# Side-chain substitutions in a minibinder against a Sphingomonas hemerythrin-like protein

The site considered here, on a hemerythrin-like domain-containing protein from Sphingomonas, mixes charged and nonpolar chemistry. Arginines and glutamates lie among a tryptophan, several alanines and other hydrophobic residues, so a binder must cover the nonpolar surface without stranding the neighbouring charges. The starting binder is a 79-residue minibinder that meets the site with two helices.

Target sequence: MTPSTCLTRLDEHQATILGILQRGERLLKAPERDAPALARARWELARALLAYQGFKHRELFDPVAASGCPRRAPVARRLKGECEAVGESFRAYVAKWSAVSVLDCWAEYQPAALRLIAQVRDHLARERRETAALLTA

Starting binder sequence: DDEKQEAAIRAALKEFEEFFKELKEELEEKKKQNDEGSVEELIEDIREAFKFFLDIMQRFMKFRRKLEGRLPRFLRRRQ

Predicted complex (target, then binder):
């Protein structure tokens, strides 16, 4: 896969994720507390994050790490570890908020959900920058 | 309390069942609309979503044992 094609694919994955996060944020700020729609957004986000993680590992992090390049392989391994940590944080989030009625604990849930959205947005932005640098070096 | 948490977990299972049904309907629509380029990707997405769901369910298994081995309906296929 060429670097240009890889970045295009990465941008497509990130756009899908960002769209889901935007919808989740709109649902969280709406006066009507639509718990079913929020739950669907969580599962859609899970699908999108898993697809993105699979893409990055298969097409970017694993090939660069295996290349043996002393400059780029350690960066790819670090980015892979950060990706896995975000994935684990997200699994814990889903497990927690799938085990309660969010309407019964909205005061705790709403800020936690908004914090997750912010964390994922920050992760995507940082990863896009570092991946672009990795591919163009 | 255990009763409230079990009710929330059952609701989550029902939500996942509905989401899974929506994915299957999406797959049928893509086939019908000649959107063949994304059929294989959707099948893989469904497989990964199911693995993710099983990981979440394993985190709830202590409630199953406490409730005398009650299982989510679609996971009762063992003999």
């Amino acid at each position: 896969m060429t670097p240009s094609t890889c970045l295009t694919r990465l941008d497509e994955h990130q756009a899908t994720i960002l769209g889901i996060l935007q919808r989740g944020e709109r649902l969280l700020k709406a006066p009507e507390r639509d718990a079913p729609a929020l739950a669907r957004a969580r599962w859609e986000l899970a699908r999108a994050l898993l697809a993105y993680q699979g893409f990055k590992h298969r097409e970017l992090f694993d090939p660069v790490a295996a290349s043996g390049c002393p400059r780029r392989a350690p960066v790819a391994r670090r980015l892979k570890g950060e990706c896995e940590a975000v994935g684990e944080s997200f699994r814990a989030y889903v497990a927690k908020w799938s085990a309660v009625s969010v309407l019964d604990c909205w005061a705790e849930y709403q800020p936690a959900a908004l914090r997750l959205i912010a964390q994922v947005r920050d992760h995507l932005a940082r990863e896009r920058r570092e991946t672009a640098a990795l591919l163009t070096a | 309390d255990d009763e409230k948490q079990e009710a929330a977990i059952r609701a989550a299972l029902k939500e996942f069942e509905e989401f899974f049904k929506e994915l299957k309907e999406e797959l049928e629509e893509k086939k019908k609309q000649n959107d063949e380029g994304s059929v294989e990707e959707l099948i893989e997405d469904i497989r990964e979503a199911f693995k993710f769901f099983l990981d979440i369910m394993q985190r709830f298994m202590k409630f199953r044992r406490k409730l005398e081995g009650r299982l989510p309906r679609f996971l009762r296929r063992r003999q």

All structures are computed, and every effect comes from comparing modelled interfaces rather than from measurement. Substitutions are always in the binder, and each mutant is made from and compared with the working design, the best one up to that point.

## Phe19→Arg + Phe53→Trp

Phe19, in the binder's first helix, rests against target Trp43, while Phe53, in the second, has no stable target contact. The pair is probably a neutral change for predicted binding. Arg19 still lies against Trp43, and Trp53 remains out of contact. Arginine's long aliphatic stem and flat head may stand in for the ring. The starting sequence remains the working design.

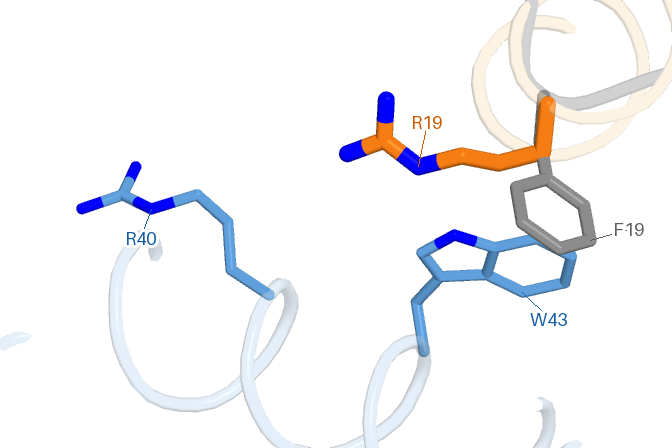
Phe19→Arg near target Arg40 and Trp43, with the old binder laid onto the new pose; old side chains are gray, new ones orange and target residues blue. In every panel, a dashed line is a polar contact in that particular model; the text counts only contacts that most of the models share.

## Gln5→His

Gln5, early in the first helix, only grazes target Ala99. Incorporating histidine is predicted to leave affinity about the same. His5 makes no lasting contact, which suggests that the glutamine contributes little. The substitution is not kept.

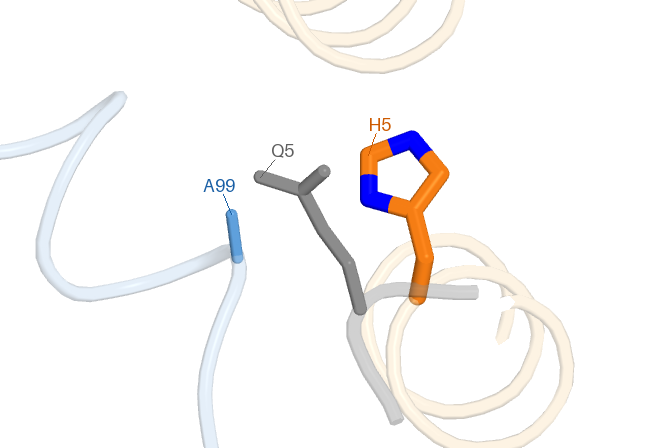
Gln5→His beside target Ala99.

## Leu42→Ile

Leu42, in the second helix, does not consistently reach the target. The predicted effect of Leu42→Ile on binding is neutral. Ile42 also stays clear, as might be expected of an exchange between isomers, although binder Glu22 gains a salt bridge to target Arg47 and binder Phe52 leaves target Trp43. The working design is unchanged.

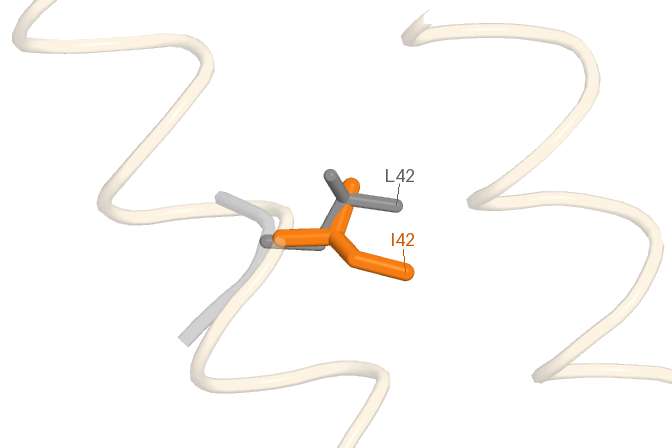
Leu42→Ile, with the old binder laid onto the new pose and no target residue close enough to draw.

## Gln5→Leu + Ala8→Glu

Gln5 brushes target Ala99, and Ala8, a helical turn further on, sits against target Ala99 and Val100. This mutant is probably a worse binder by prediction and is discarded. It has no reliably modelled pose. A large, charged glutamate plausibly fits badly where a methyl group met nonpolar surface, but neither substitution is tested alone.

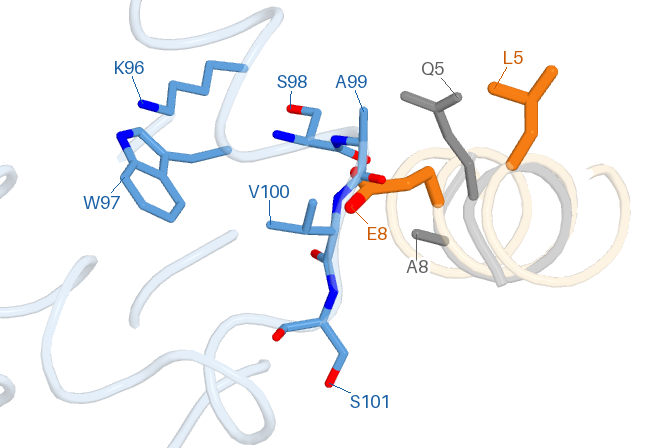
Gln5→Leu + Ala8→Glu laid onto the earlier pose, near target residues Lys96 to Ser101.

## Gln5→Val + Ile9→Thr

Both first-helix residues touch the target lightly, Gln5 at Ala99 and Ile9 at Ser98 and Ala99. Incorporating the pair is not expected to alter affinity appreciably. Neither replacement holds a contact, so these positions appear peripheral. Neither is carried forward.

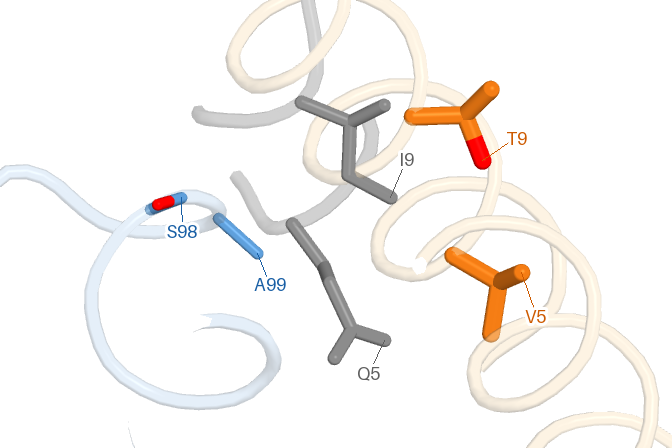
Gln5→Val + Ile9→Thr near target Ser98 and Ala99.

## Phe53→Asp

Phe53 has no persistent target contact, although it directly follows binder Phe52, which lies in the middle of the interface. The computed effect of Phe53→Asp on binding is negative, and phenylalanine stays. The mutant cannot be placed on the target with confidence. Since tryptophan was tolerated here, a large nonpolar residue may support the binder's own helical packing, which a small charged one would disturb.

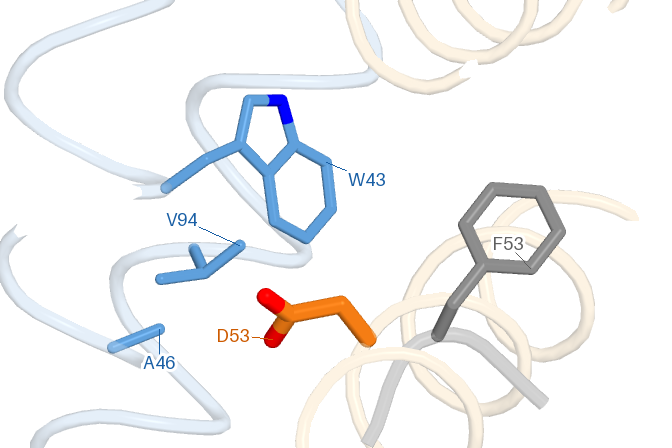
Phe53→Asp laid onto the earlier pose, near target Trp43, Ala46 and Val94.

## Gln5→Tyr

Here an aromatic ring replaces the glutamine that skims target Ala99. The change is predicted to be roughly neutral and is not adopted. Tyr5 does settle against Ala99, but extra contact at this edge of the site seems to be worth little.

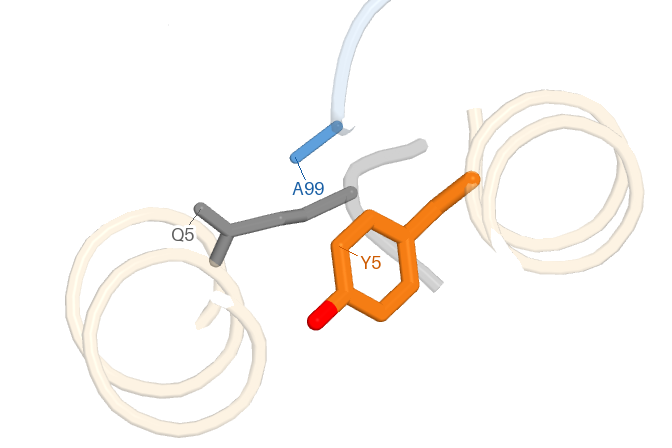
Gln5→Tyr beside target Ala99.

## Glu26→Trp

Glu26, in the first helix, forms a salt bridge with target Arg47. Incorporating tryptophan is predicted to reduce affinity, so glutamate is retained. No dependable pose emerges. An indole can stack on arginine but cannot balance its charge, and the missing ion pair is a likely cause.

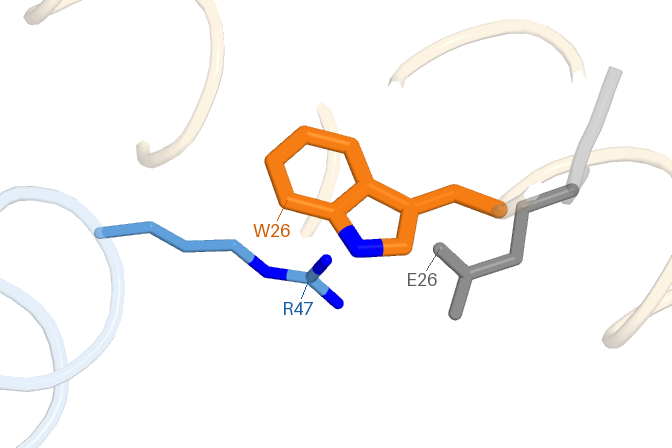
Glu26→Trp laid onto the earlier pose, beside target Arg47.

## Ile9→Ser + Arg59→Trp

Ile9 lightly touches target Ser98 and Ala99. Arg59, in the second helix, pairs with target Glu88 and lies against the like-charged target Arg91. The modelled effect of the two substitutions on binding is neutral. Ser9 loses contact, while Trp59 covers target Ala95 and Ala99. New nonpolar contact and relief of repulsion may offset the lost salt bridge. The working design stays as it is.

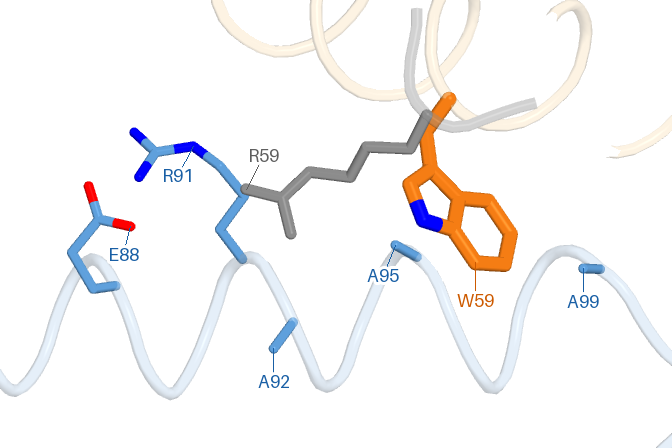
Arg59→Trp with target Glu88, Arg91, Ala92, Ala95 and Ala99.

## Phe16→Asp

Phe16, in the first helix, lies against target Trp43. The aspartate mutant is probably a worse binder in the model and is set aside. Its pose is uncertain, but a short carboxylate is presumably a poor substitute for a nonpolar ring next to an indole.

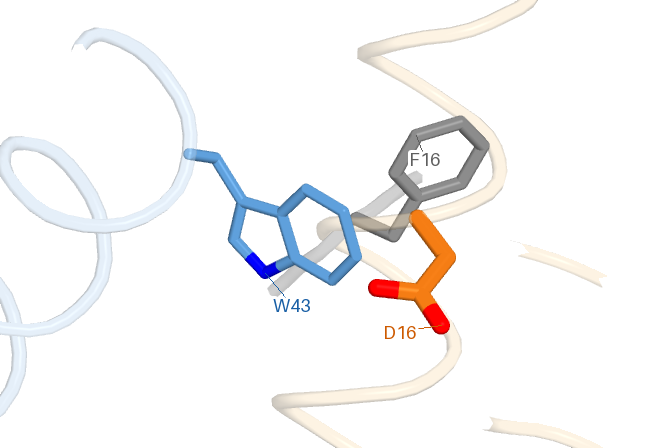
Phe16→Asp beside target Trp43.

## Phe60→Leu

Phe60, in the second helix, covers target Ala95 and Ala99. Incorporating leucine is predicted to boost affinity greatly, and this mutant becomes the working design. Leu60 touches the same alanines, while the first helix shifts its contacts: binder Ala12 gains a backbone hydrogen bond to target Trp43, Glu15 reaches target Pro36 and Phe19 reaches target Arg40, although Ala8 leaves target Ala99. The smaller side chain may let both helices seat better.

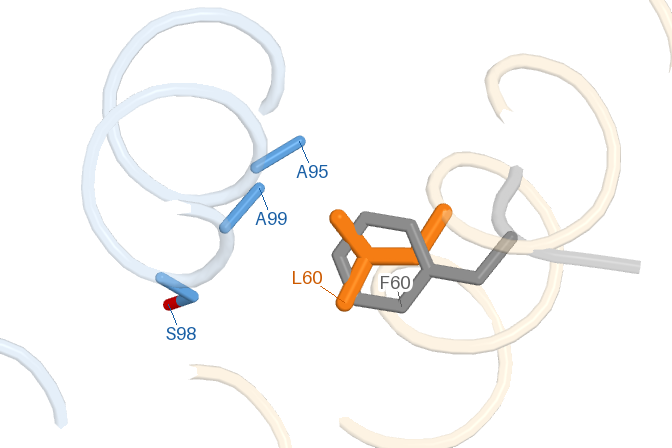
Phe60→Leu with target Ala95, Ser98 and Ala99.

## Glu41→Ala + Asp55→Ser

Both second-helix residues form salt bridges in the working design, Glu41 with target Arg9 and Asp55 with target Arg91. The predicted effect on binding is strongly negative, and both acids are retained. Ala41 has no contact, Ser55 only grazes Arg91, and the first-helix contacts gained with Leu60 disappear. Loss of charge pairing is the likely reason, though its share at each position is unresolved.

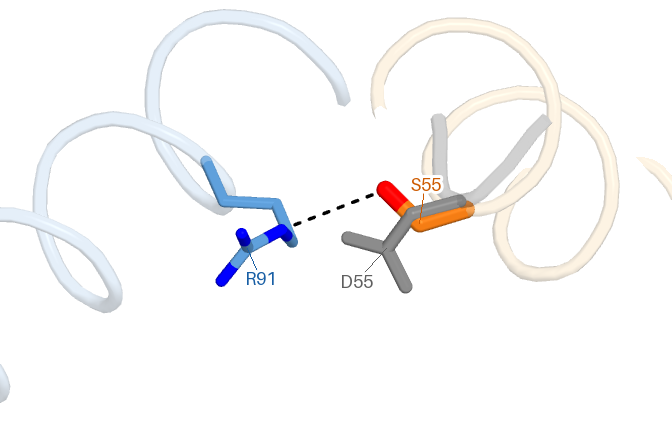
Asp55→Ser beside target Arg91.

## Leu23→Ile + Leu42→Ile

Leu23, in the first helix, lies against target Arg47, which Leu42 now just reaches from the second. The double mutant is predicted to be a better binder and becomes the working design. Both isoleucines keep those contacts, and binder Asp45 gains packing against Arg47. The Ala12 hydrogen bond, the contact of Phe19 with target Arg40 and the Glu41 salt bridge are lost.

Branching nearer the backbone may improve the fit around Arg47. Leu42→Ile alone was neutral, but in a different background, so the gain cannot be assigned to Ile23.

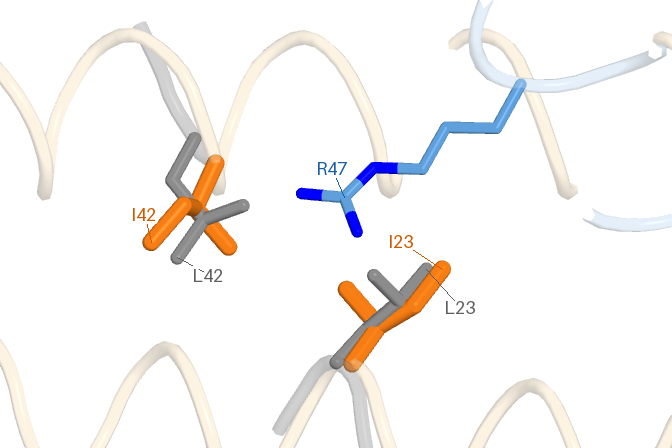
Leu23→Ile + Leu42→Ile around target Arg47.

## Ile9→Val + Phe16→Ala

Ile9 skims target Ser98 and Ala99, and Phe16 rests on target Trp43. Incorporating the two smaller residues is expected to reduce affinity, and neither is kept. Val9 settles against Ala99, whereas Ala16 hardly reaches Trp43. Because position 9 tolerated threonine and serine in earlier pairs, the missing ring is the more likely cause.

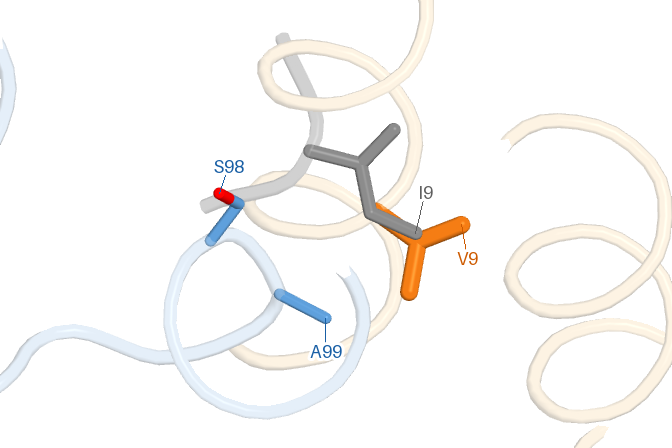
Ile9→Val near target Ser98 and Ala99.

## Asp45→Glu

Asp45, in the second helix, both lies against target Arg47 and forms a salt bridge with it. The computed effect of Asp45→Glu on binding is strongly negative, so aspartate stays. Glu45 keeps the salt bridge but not the packing, and binder Gln5, Ala12 and Glu15 lose their contacts with target Ala99, Ser98 and Ala39, respectively. The extra methylene may displace the binder, implying that reach matters as well as charge.

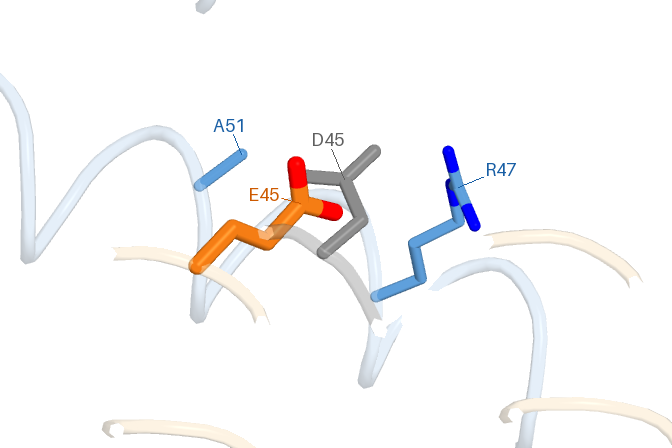
Asp45→Glu near target Arg47 and Ala51.

## Lys21→Gln + Glu26→Asp

In the first helix, Lys21 has no regular target contact and Glu26 pairs with target Arg47. This mutant is predicted to be a much worse binder and is dropped. It yields no trustworthy pose. Aspartate may be too short to hold the salt bridge, consistent with the tryptophan result at this position, although a contribution from Gln21 is not excluded.

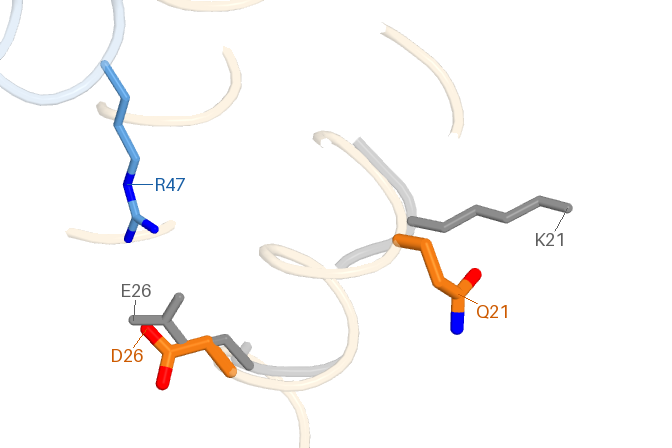
Lys21→Gln + Glu26→Asp laid onto the earlier pose, with target Arg47.

## Lys4→Asn + Phe16→Tyr

Lys4, near the binder's amino terminus, makes slight contact with target Asp104, and Phe16 lies against target Trp43. Incorporating both substitutions is predicted to reduce affinity sharply, and the working design stands. The model finds no convincing placement. Tyrosine's hydroxyl may crowd a snug nonpolar site, but loss of the positive charge near Asp104 could also matter.

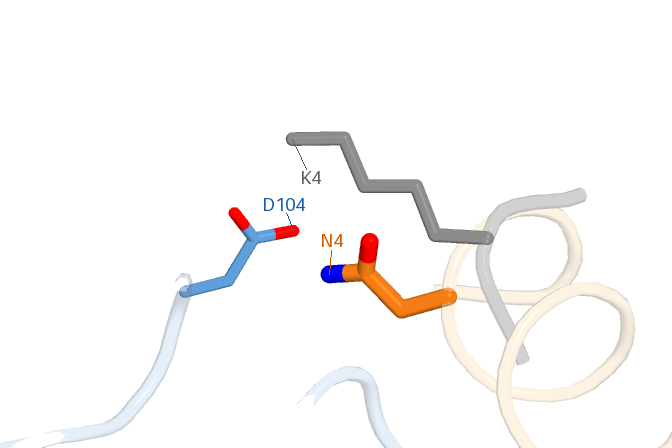
Lys4→Asn laid onto the earlier pose, near target Asp104.

## Phe19→Val

In the working design, Phe19 spans target Trp43, Glu44 and Arg47. The predicted effect of Phe19→Val on binding is strongly negative, and phenylalanine is kept. Val19 has no stable contact, and the interface rearranges, with binder Glu41 and Asp45 meeting target Arg58. Arginine still reached Trp43 in an earlier, neutral mutant, so valine's shortness is the likely problem.

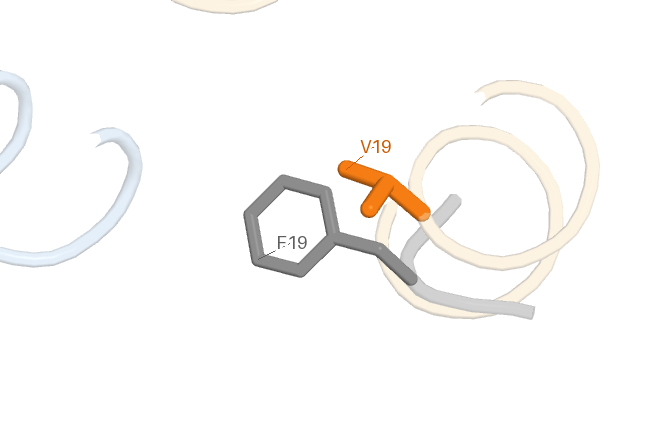
Phe19→Val, with the old binder laid onto the new pose and no target residue close enough to draw.

## Ser38→Glu + Ile56→Val

In the second helix, Ser38 makes no sustained target contact, while Ile56 lies against target Arg91, Val94 and Ala95. The mutant is predicted to be a far worse binder and is not adopted. Glu38 remains out of contact and Val56 keeps the same partners, so the local contacts do not explain the result. Elsewhere, binder Phe19 leaves target Trp43 and Glu44, and binder Glu41 approaches the like-charged target Glu59, suggesting a shifted pose.

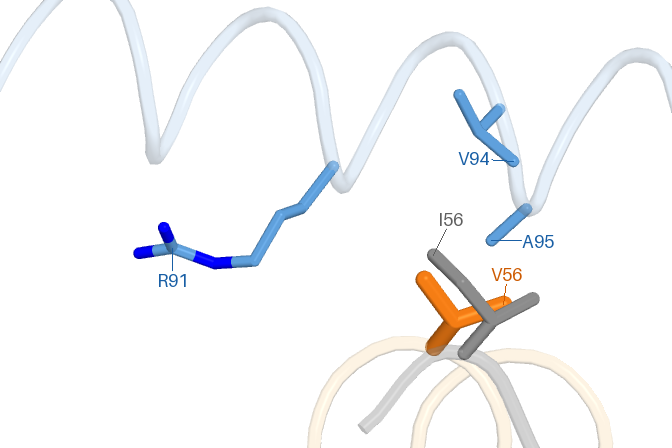
Ile56→Val with target Arg91, Val94 and Ala95.

## The resulting design

The best design carries Leu23→Ile + Leu42→Ile + Phe60→Leu. It is predicted to bind far better than the starting sequence, and its interface is modelled with confidence.

Final binder sequence: DDEKQEAAIRAALKEFEEFFKEIKEELEEKKKQNDEGSVEEIIEDIREAFKFFLDIMQRLMKFRRKLEGRLPRFLRRRQ

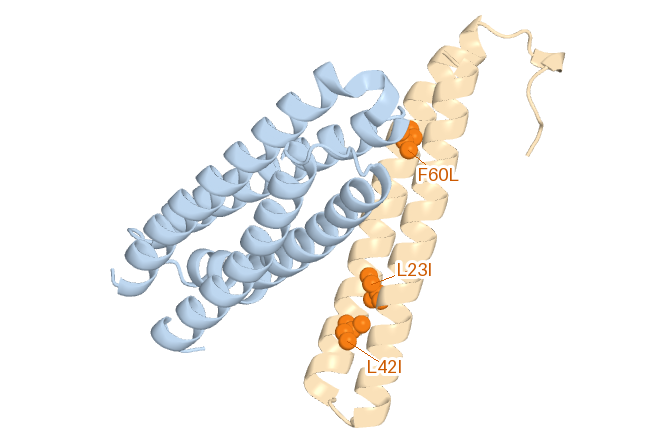
The whole final complex, with the target pale blue, the binder pale orange and side chains that differ from the start as orange spheres.

## What the target asks of a binder

The predictions favor a nonpolar centre flanked by acids of the appropriate length. Binder Phe16 and Phe19 cover target Trp43; every mutant that replaces Phe16 fares worse, and position 19 appears to need a long side chain. Binder Phe52, never varied, contacts target Trp43, Ala46, Leu50, Phe90, Arg91 and Val94, with Ile56 alongside. Over target Ala95 and Ala99, leucine at binder position 60 is strongly preferred to phenylalanine.

Target Arg47 is best served in these models by glutamate at binder position 26 and aspartate at 45, with isoleucines at 23 and 42 favored as a pair. Target Arg91 pairs with binder Asp55, which is probably worth preserving. Binder positions 5, 9 and 59 appear more permissive.

The predictions argue against changing the length of the acids facing Arg47, shrinking the side chains over Trp43, and placing aspartate at binder position 53 or, less certainly, glutamate at 8. Even a substitution that preserves charge can carry a large predicted cost at this site.